A nanobody against a UPF0147 family protein

The starting design was a 122-residue nanobody set against a largely helical face of a UPF0147 family protein from the DPANN group, possibly a single domain of it. All structures and binding effects described here were computed rather than measured, so they may be mistaken.

Target: MPEAIQDVVELLAQIETDFSVPKNIRIRVRNAIDVLEDDSGSLLAVKADKALEELEAVSNDSNLPTYTRTQIWHIVSLLESNK

Starting nanobody: QVQLVESGGGSVQAGGSLRLSCAASGSTFGIDIMGWYRQAPGKQRELVAAISDSGSTVYADFVKGRFTISRDNAKNTVYLQMNSLKPEDTAVYYCKALQVLDDDTGETVVYWGQGTQVTVSS

Modelled complex:
């Protein structure tokens, strides 16, 4: 797994372990991590696009804390730049 | 109701190791994130490490690979292995746990342990 994708997974883990982030958001973040860590041989671009779908759903949630929205935008930018 | 019971604190010389434990008991259904915070005299309480029920972890920057958080979901217990301890690590260490009471409403409760003193002498 590329170092940039490892960085993305680490940033997502910060959200998943944030006591202030709602559970439904943390579940979607977990799903994105699982897709990025999948060893089944899928192309990185395919895994990244699936993770981006989960993060788009997160970004559209009206209950997303403002500071978490900023974290998600940063993660999306990294993921798009490195797929 | 959930009670958090910490153990493993104490005094060590710089470079030493300690292993903290925190067991959750009582009505532990729905325990989710567990973690460790610390507070030194005159400072704000700060996150040390946290772990989700899925095993994802986060560490504060000052940890720099010296501490490892782990959990045993069957025992509802979280651990902090602290290696290469420095005098700056001297603090009261607190266990924190999040309980999700209702998935539909998103209702949660946060619990704190009583704290355990860690003292690192030079």
């Amino acid at each position: 797994m590329p170092e940039a994708i490892q960085d993305v997974v680490e940033l997502l883990a910060q959200i998943e372990t944030d006591f202030s982030v709602p559970k439904n958001i943390r579940i979607r973040v977990r799903n994105a991590i699982d897709v990025l860590e999948d060893d089944s041989g899928s192309l990185l671009a395919v895994k990244a696009d699936k993770a981006l779908e989960e993060l788009e759903a997160v970004s559209n949630d009206s209950n997303l804390p403002t500071y978490t929205r900023t974290q998600i935008w940063h993660i999306v930018s990294l993921l798009e730049s490195n797929k | 109701q959930v009670q958090l019971v910490e153990s493993g604190g104490g005094s060590v010389q710089a470079g030493g190791s300690l292993r903290l434990s925190c067991a959750a008991s009582g009505s532990t259904f729905g325990i989710d994130i567990m973690g460790w915070y610390r507070q030194a005299p005159g400072k704000q309480r700060e996150l040390v490490a946290a772990i989700s029920d899925s095993g994802s972890t986060v560490y504060a920057d000052f940890v720099k690979g010296r501490f490892t958080i782990s959990r045993d979901n069957a025992k509802n217990t979280v651990y902090l292995q602290m290696n290469s301890l420095k005098p700056e690590d001297t603090a009261v260490y607190y266990c924190k746990a999040l309980q999700v009471l209702d998935d539909d409403t998103g209702e949660t409760v946060v619990y704190w342990g009583q704290g355990t003193q860690v003292t690192v002498s030079s």

Numbering runs sequentially along each chain, without an antibody scheme. In the nanobody's CDR1, D32 formed a salt bridge with target R26, while I33 lay against target T17, D18, F19 and R26. In CDR2, S52 and S56 hydrogen-bonded to target E16, S54 rested against target R30, and V58 against target Q14 and T17. From CDR3, K96 and L98 met the target's loop residue F19, and V100 and D103 met its K23. Every replacement below was made in the nanobody, on the best design so far, and judged against that design.

The first round, D32->Y, replaced the aspartate paired with target R26. Predicted affinity was far lower, and the model could no longer place the nanobody reliably. Tyrosine is bulky and neutral, so the lost charge pair, crowding or both may have been responsible.

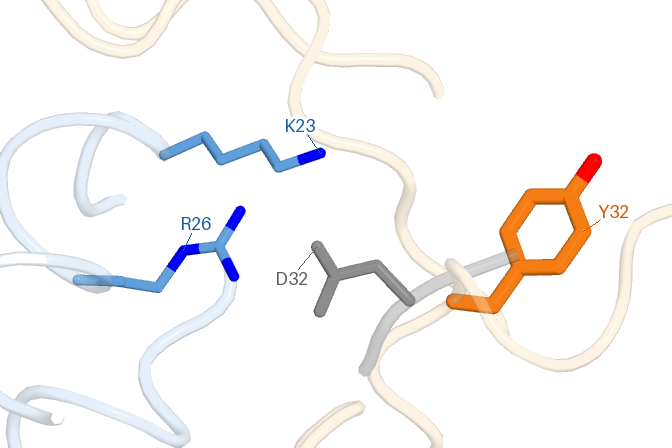
D32->Y overlaid on the earlier pose near target K23 and R26, with the old side chain gray, the new one orange and target residues blue. These views use one predicted model apiece and draw its polar contacts as dashes; only those that persist from model to model count as bonds in the text.

Next came A50->L, at a CDR2 alanine that only grazed target T17 and F19. This was predicted to diminish binding. The leucine made fuller contact with both residues, and nanobody V58 reached target A13, so the contacts alone did not explain the loss. Perhaps the larger side chain fitted only with some strain.

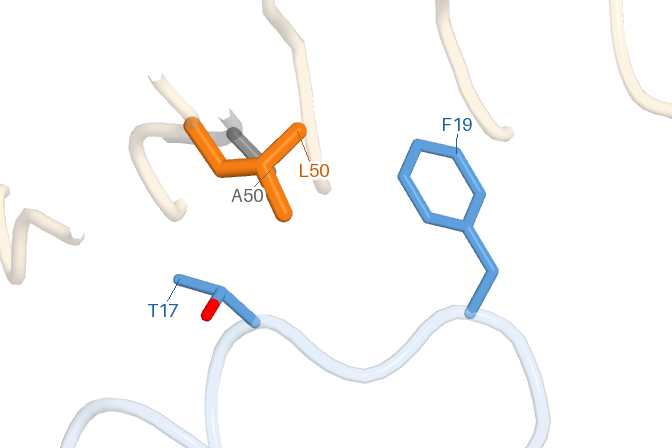
A50->L beside target T17 and F19.

S56->H exchanged a serine that hydrogen-bonded to target E16. Predicted affinity was higher, and this became the best design so far. Histidine kept the hydrogen bond and laid its ring against E16 and the target's own I33, while nanobody D53 gained a salt bridge with target R30. The ring probably helped by covering more of the helical surface without giving up the polar contact.

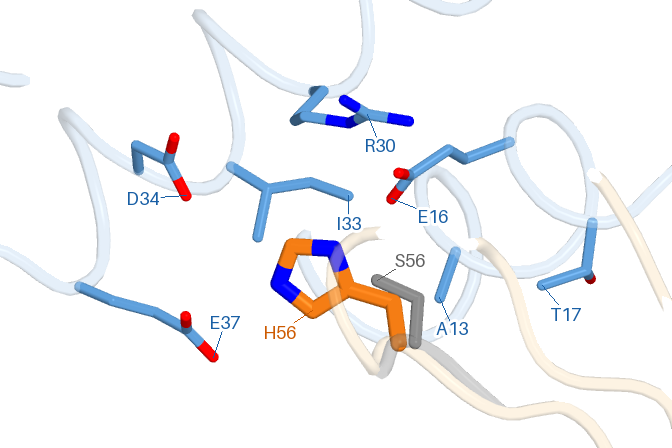
S56->H among target A13, E16, T17, R30, I33, D34 and E37.

With H56 in place, S52->N altered another serine that both touched and hydrogen-bonded to target E16. The variant had lower predicted affinity. Asparagine hydrogen-bonded to target E16 and T17, and nanobody Y37 met target F19, but nanobody S54 lost its contact with target R30 and the hydrogen bond it had by then formed to E16. The longer side chain seems to have made its bonds at a neighbor's expense.

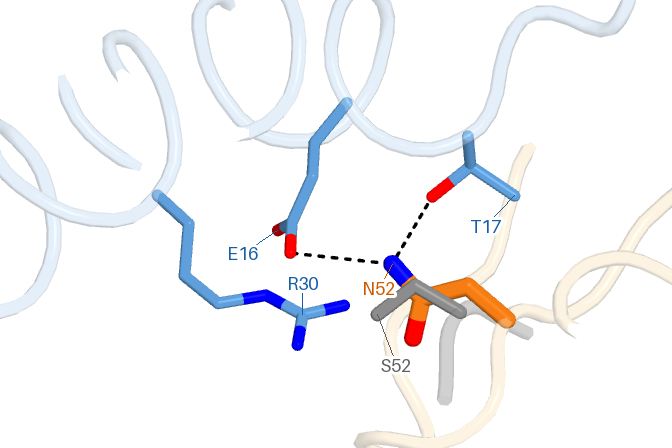
S52->N with target E16, T17 and R30.

The following round tried S54->Y, where the serine lay against target R30 and hydrogen-bonded to both it and E16. Binding was predicted to weaken. Tyrosine stayed against R30 and reached target D34, but the serine's hydrogen bonds were gone, and nanobody S52 and H56 no longer sat snugly against E16. A large residue here probably loosened the fit of CDR2 around that glutamate.

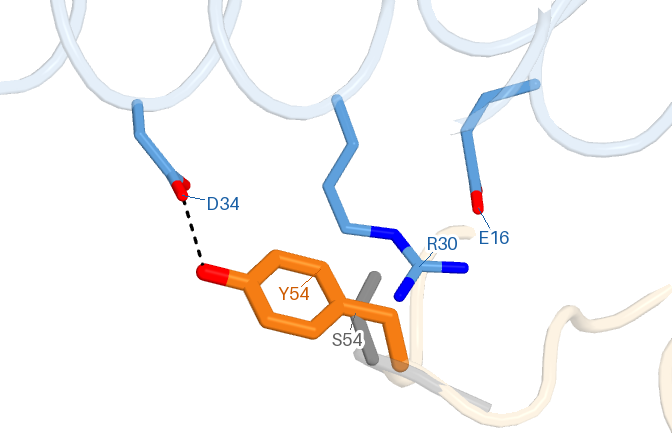
S54->Y with target E16, R30 and D34.

In CDR3, L98->F changed a leucine resting against target F19. The replacement was predicted to diminish binding greatly, and no dependable arrangement of the complex emerged. Both residues are hydrophobic, so the site may require leucine's particular size and shape.

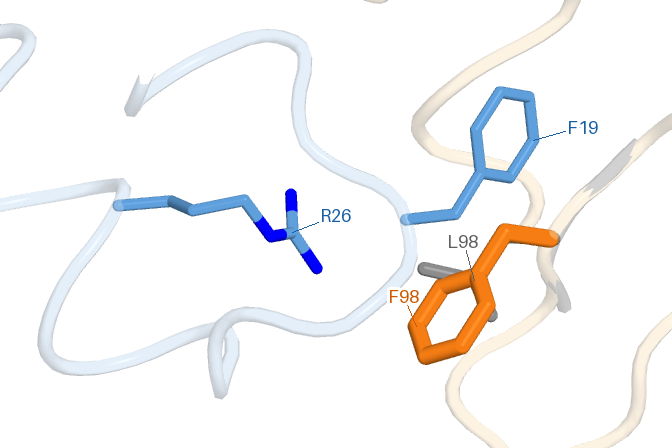
L98->F superimposed on the earlier pose, with target F19 and R26.

S52->A removed the hydroxyl from the serine that touched and hydrogen-bonded to target E16. It was predicted to boost binding and was carried forward alongside H56. Alanine remained against E16 without the hydrogen bond, and nanobody S54 lost its bond to target R30. Fewer polar contacts do not readily explain a gain, but a compact fit may have mattered more here, with S54 and H56 still serving the glutamate.

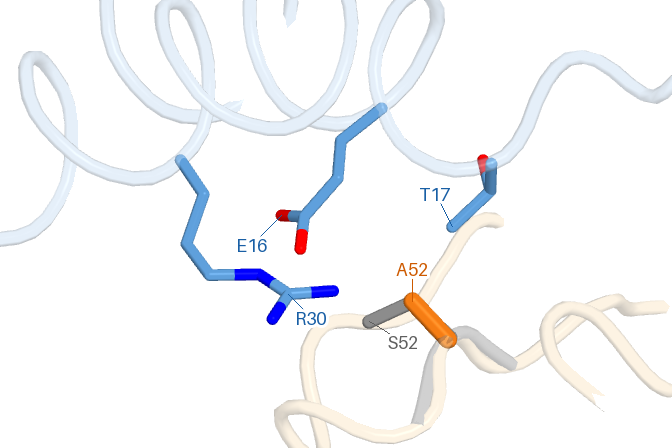
S52->A near target E16, T17 and R30.

A50->G took away the methyl group that lightly touched target T17 and F19. Predicted affinity fell. Glycine kept only a faint contact with T17 and none with F19. Since leucine had also done worse, this spot seemed to suit a side chain of about alanine's size.

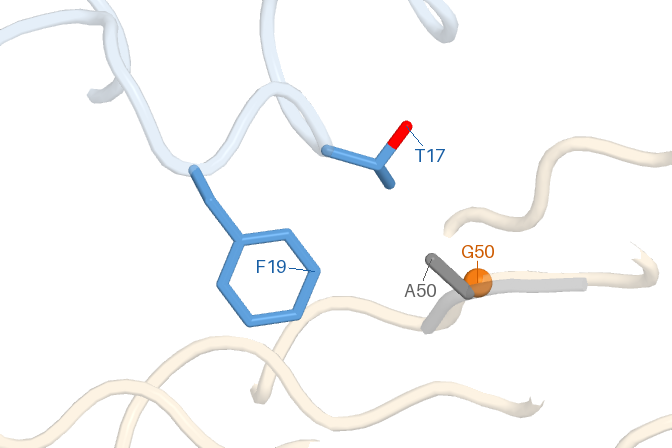
A50->G next to target T17 and F19.

With L98->E, the leucine against target F19 became an acid. The result was much lower predicted affinity, with the nanobody's placement left uncertain. A carboxylate is a poor partner for a phenyl ring and is costly to bury. Together with the phenylalanine result, this suggested that both nonpolar character and shape mattered here.

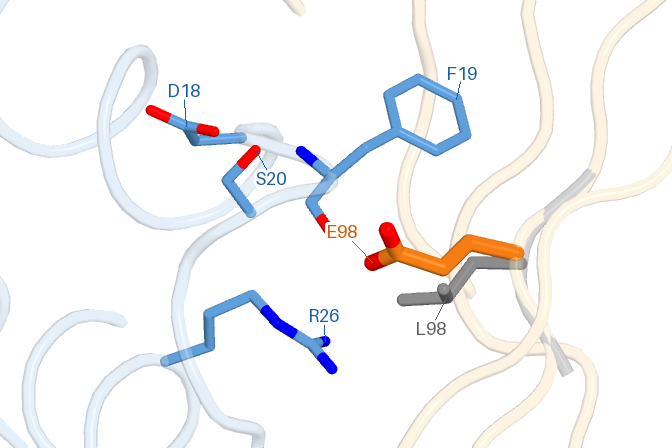
L98->E laid over the earlier pose, with target D18, F19, S20 and R26.

The next replacement was I33->L, at the nanobody isoleucine spanning target T17, D18, F19 and R26. Predicted affinity was essentially unchanged, and isoleucine stayed. Leucine lost D18 but kept the rest, so an aliphatic side chain of this size apparently served with either branching pattern.

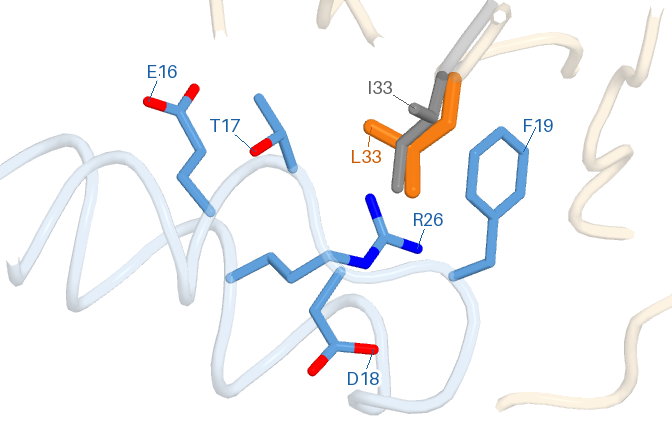
Nanobody I33->L with target E16, T17, D18, F19 and R26.

D103->T replaced the CDR3 aspartate that formed a salt bridge with target K23. This made little difference to predicted binding and was not kept. Threonine only brushed K23, but nanobody D32 picked up a salt bridge to that lysine, which may have made up for the loss.

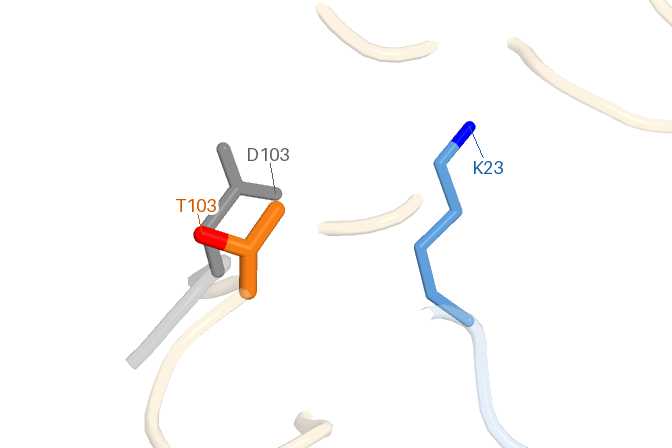
D103->T beside target K23.

V58->S put a small polar residue in place of the valine lying against target Q14 and T17. Predicted affinity rose, and S58 joined A52 and H56 in the best design so far. Serine held the contact with Q14 and added a hydrogen bond to T17. A hydroxyl probably suited these polar helix residues better than valine's methyl groups had.

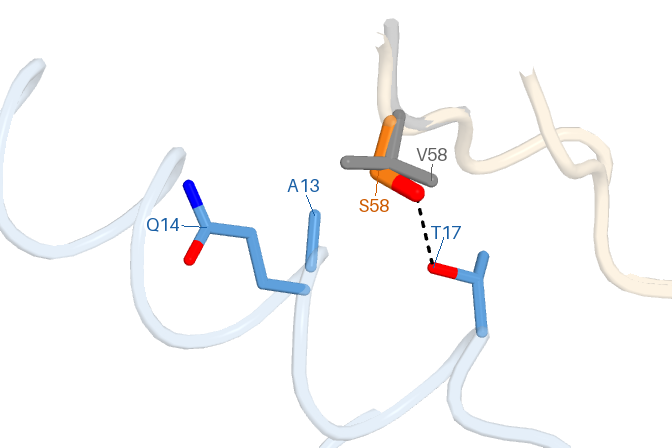
V58->S with target A13, Q14 and T17.

A50->S added a hydroxyl to the alanine at the edge of target T17 and F19. It was predicted to diminish binding sharply, and the model settled on no trustworthy complex. The hydroxyl may have been buried without a partner, though there were no reliable contacts to confirm this. With leucine and glycine, it pointed to a need for a small nonpolar side chain.

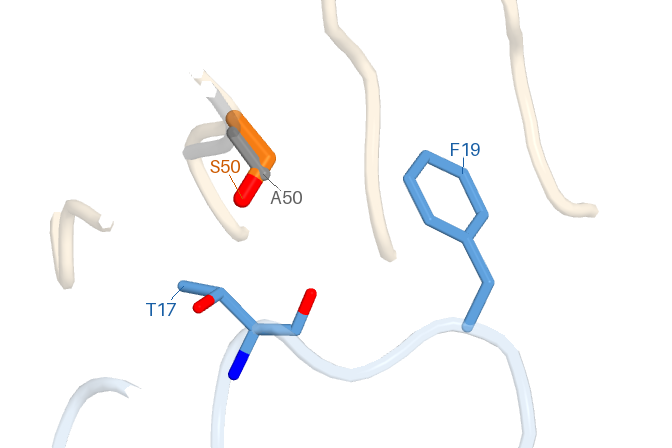
A50->S set onto the earlier pose, with target T17 and F19.

Then A52->G trimmed the alanine that sat against target E16. Predicted affinity was lower. Glycine lost E16 and only skimmed target T17, and it may also have made the loop more flexible. Of the residues tried here, alanine seemed to supply enough bulk for contact without the polar group of serine or asparagine.

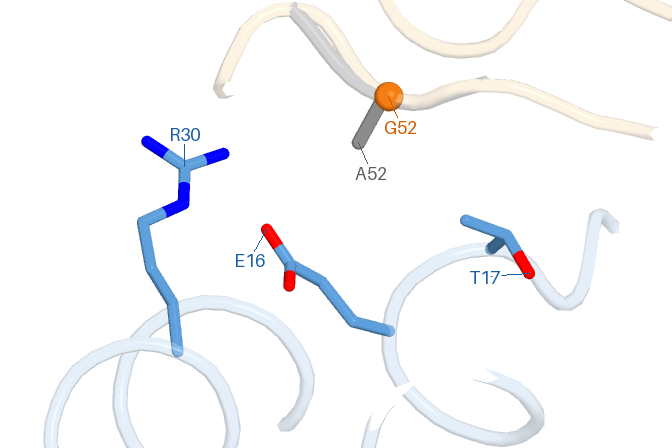
A52->G near target E16, T17 and R30.

G35->S introduced a side chain at a CDR1 glycine in marginal contact with target F19. Predicted affinity dropped steeply, and the binding arrangement became unreliable. Even serine may have been too large for the space beside F19, or it may have disturbed the nanobody's local structure.

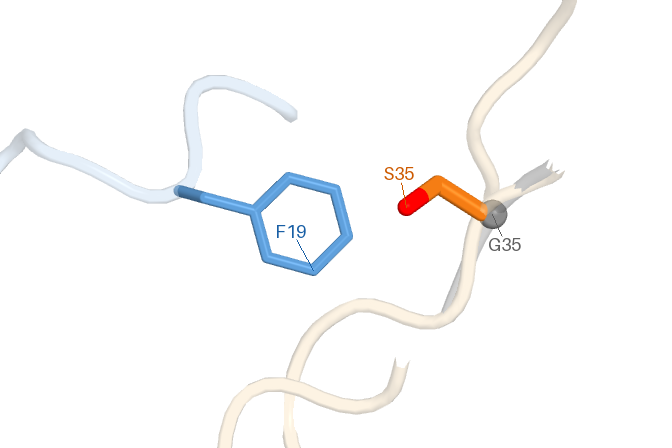
G35->S overlaid on the earlier pose, next to target F19.

S54->R replaced the serine that hydrogen-bonded to target E16 and leaned on R30. This was predicted to diminish binding. Arginine formed a salt bridge with target D34 and still touched R30, but it brought two positive charges close together and gave up the E16 bond. Repulsion may have contributed, although neutral tyrosine also did worse, so the likelier shared cause was trading a short E16 partner for a long side chain reaching D34.

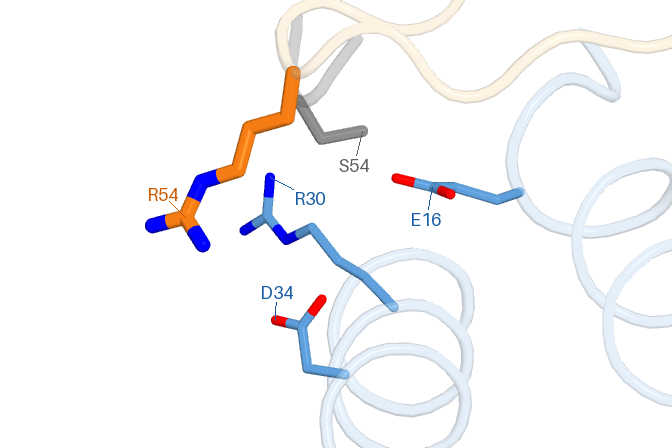
S54->R among target E16, R30 and D34.

The best design overall carried S52->A/S56->H/V58->S, all in CDR2, and its predicted affinity was far higher than that of the start. Its interface was modelled with confidence. The original CDR1 and CDR3 contacts remained, along with the salt bridge from nanobody D53 to target R30 and another from framework K64 to target E10.

Final nanobody: QVQLVESGGGSVQAGGSLRLSCAASGSTFGIDIMGWYRQAPGKQRELVAAIADSGHTSYADFVKGRFTISRDNAKNTVYLQMNSLKPEDTAVYYCKALQVLDDDTGETVVYWGQGTQVTVSS

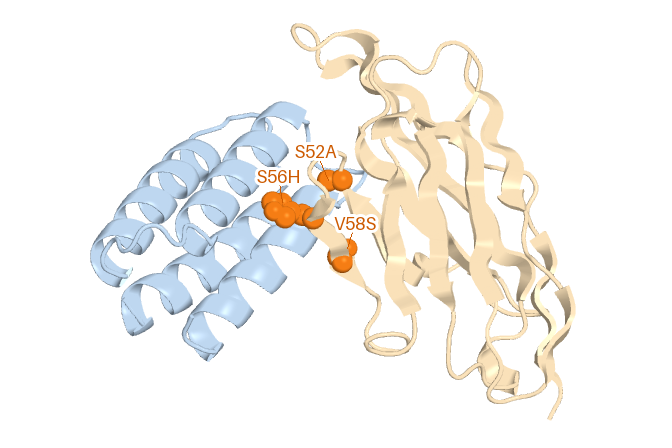
The final complex, with the target pale blue, the nanobody pale orange and the side chains that differ from the start as orange spheres.

For this target, the predictions favor a close, mostly nonpolar fit around F19 and T17: leucine at nanobody position 98, isoleucine or leucine at 33, alanine at 50 and glycine at 35, with K96 alongside. Along the helix bearing Q14, E16 and T17, they favor alanine at nanobody 52, serine at 54, a hydrogen-bonding histidine ring at 56 and a small hydroxyl side chain at 58. The target's R26 and R30 were matched by aspartates at nanobody 32 and 53, whereas the acid at 103 appeared dispensable. The predictions argue against extra bulk or polarity beside target F19, tyrosine at nanobody 32, glycine at 50 or 52, and longer side chains at 52 or 54 that gain new contacts while disturbing those around target E16.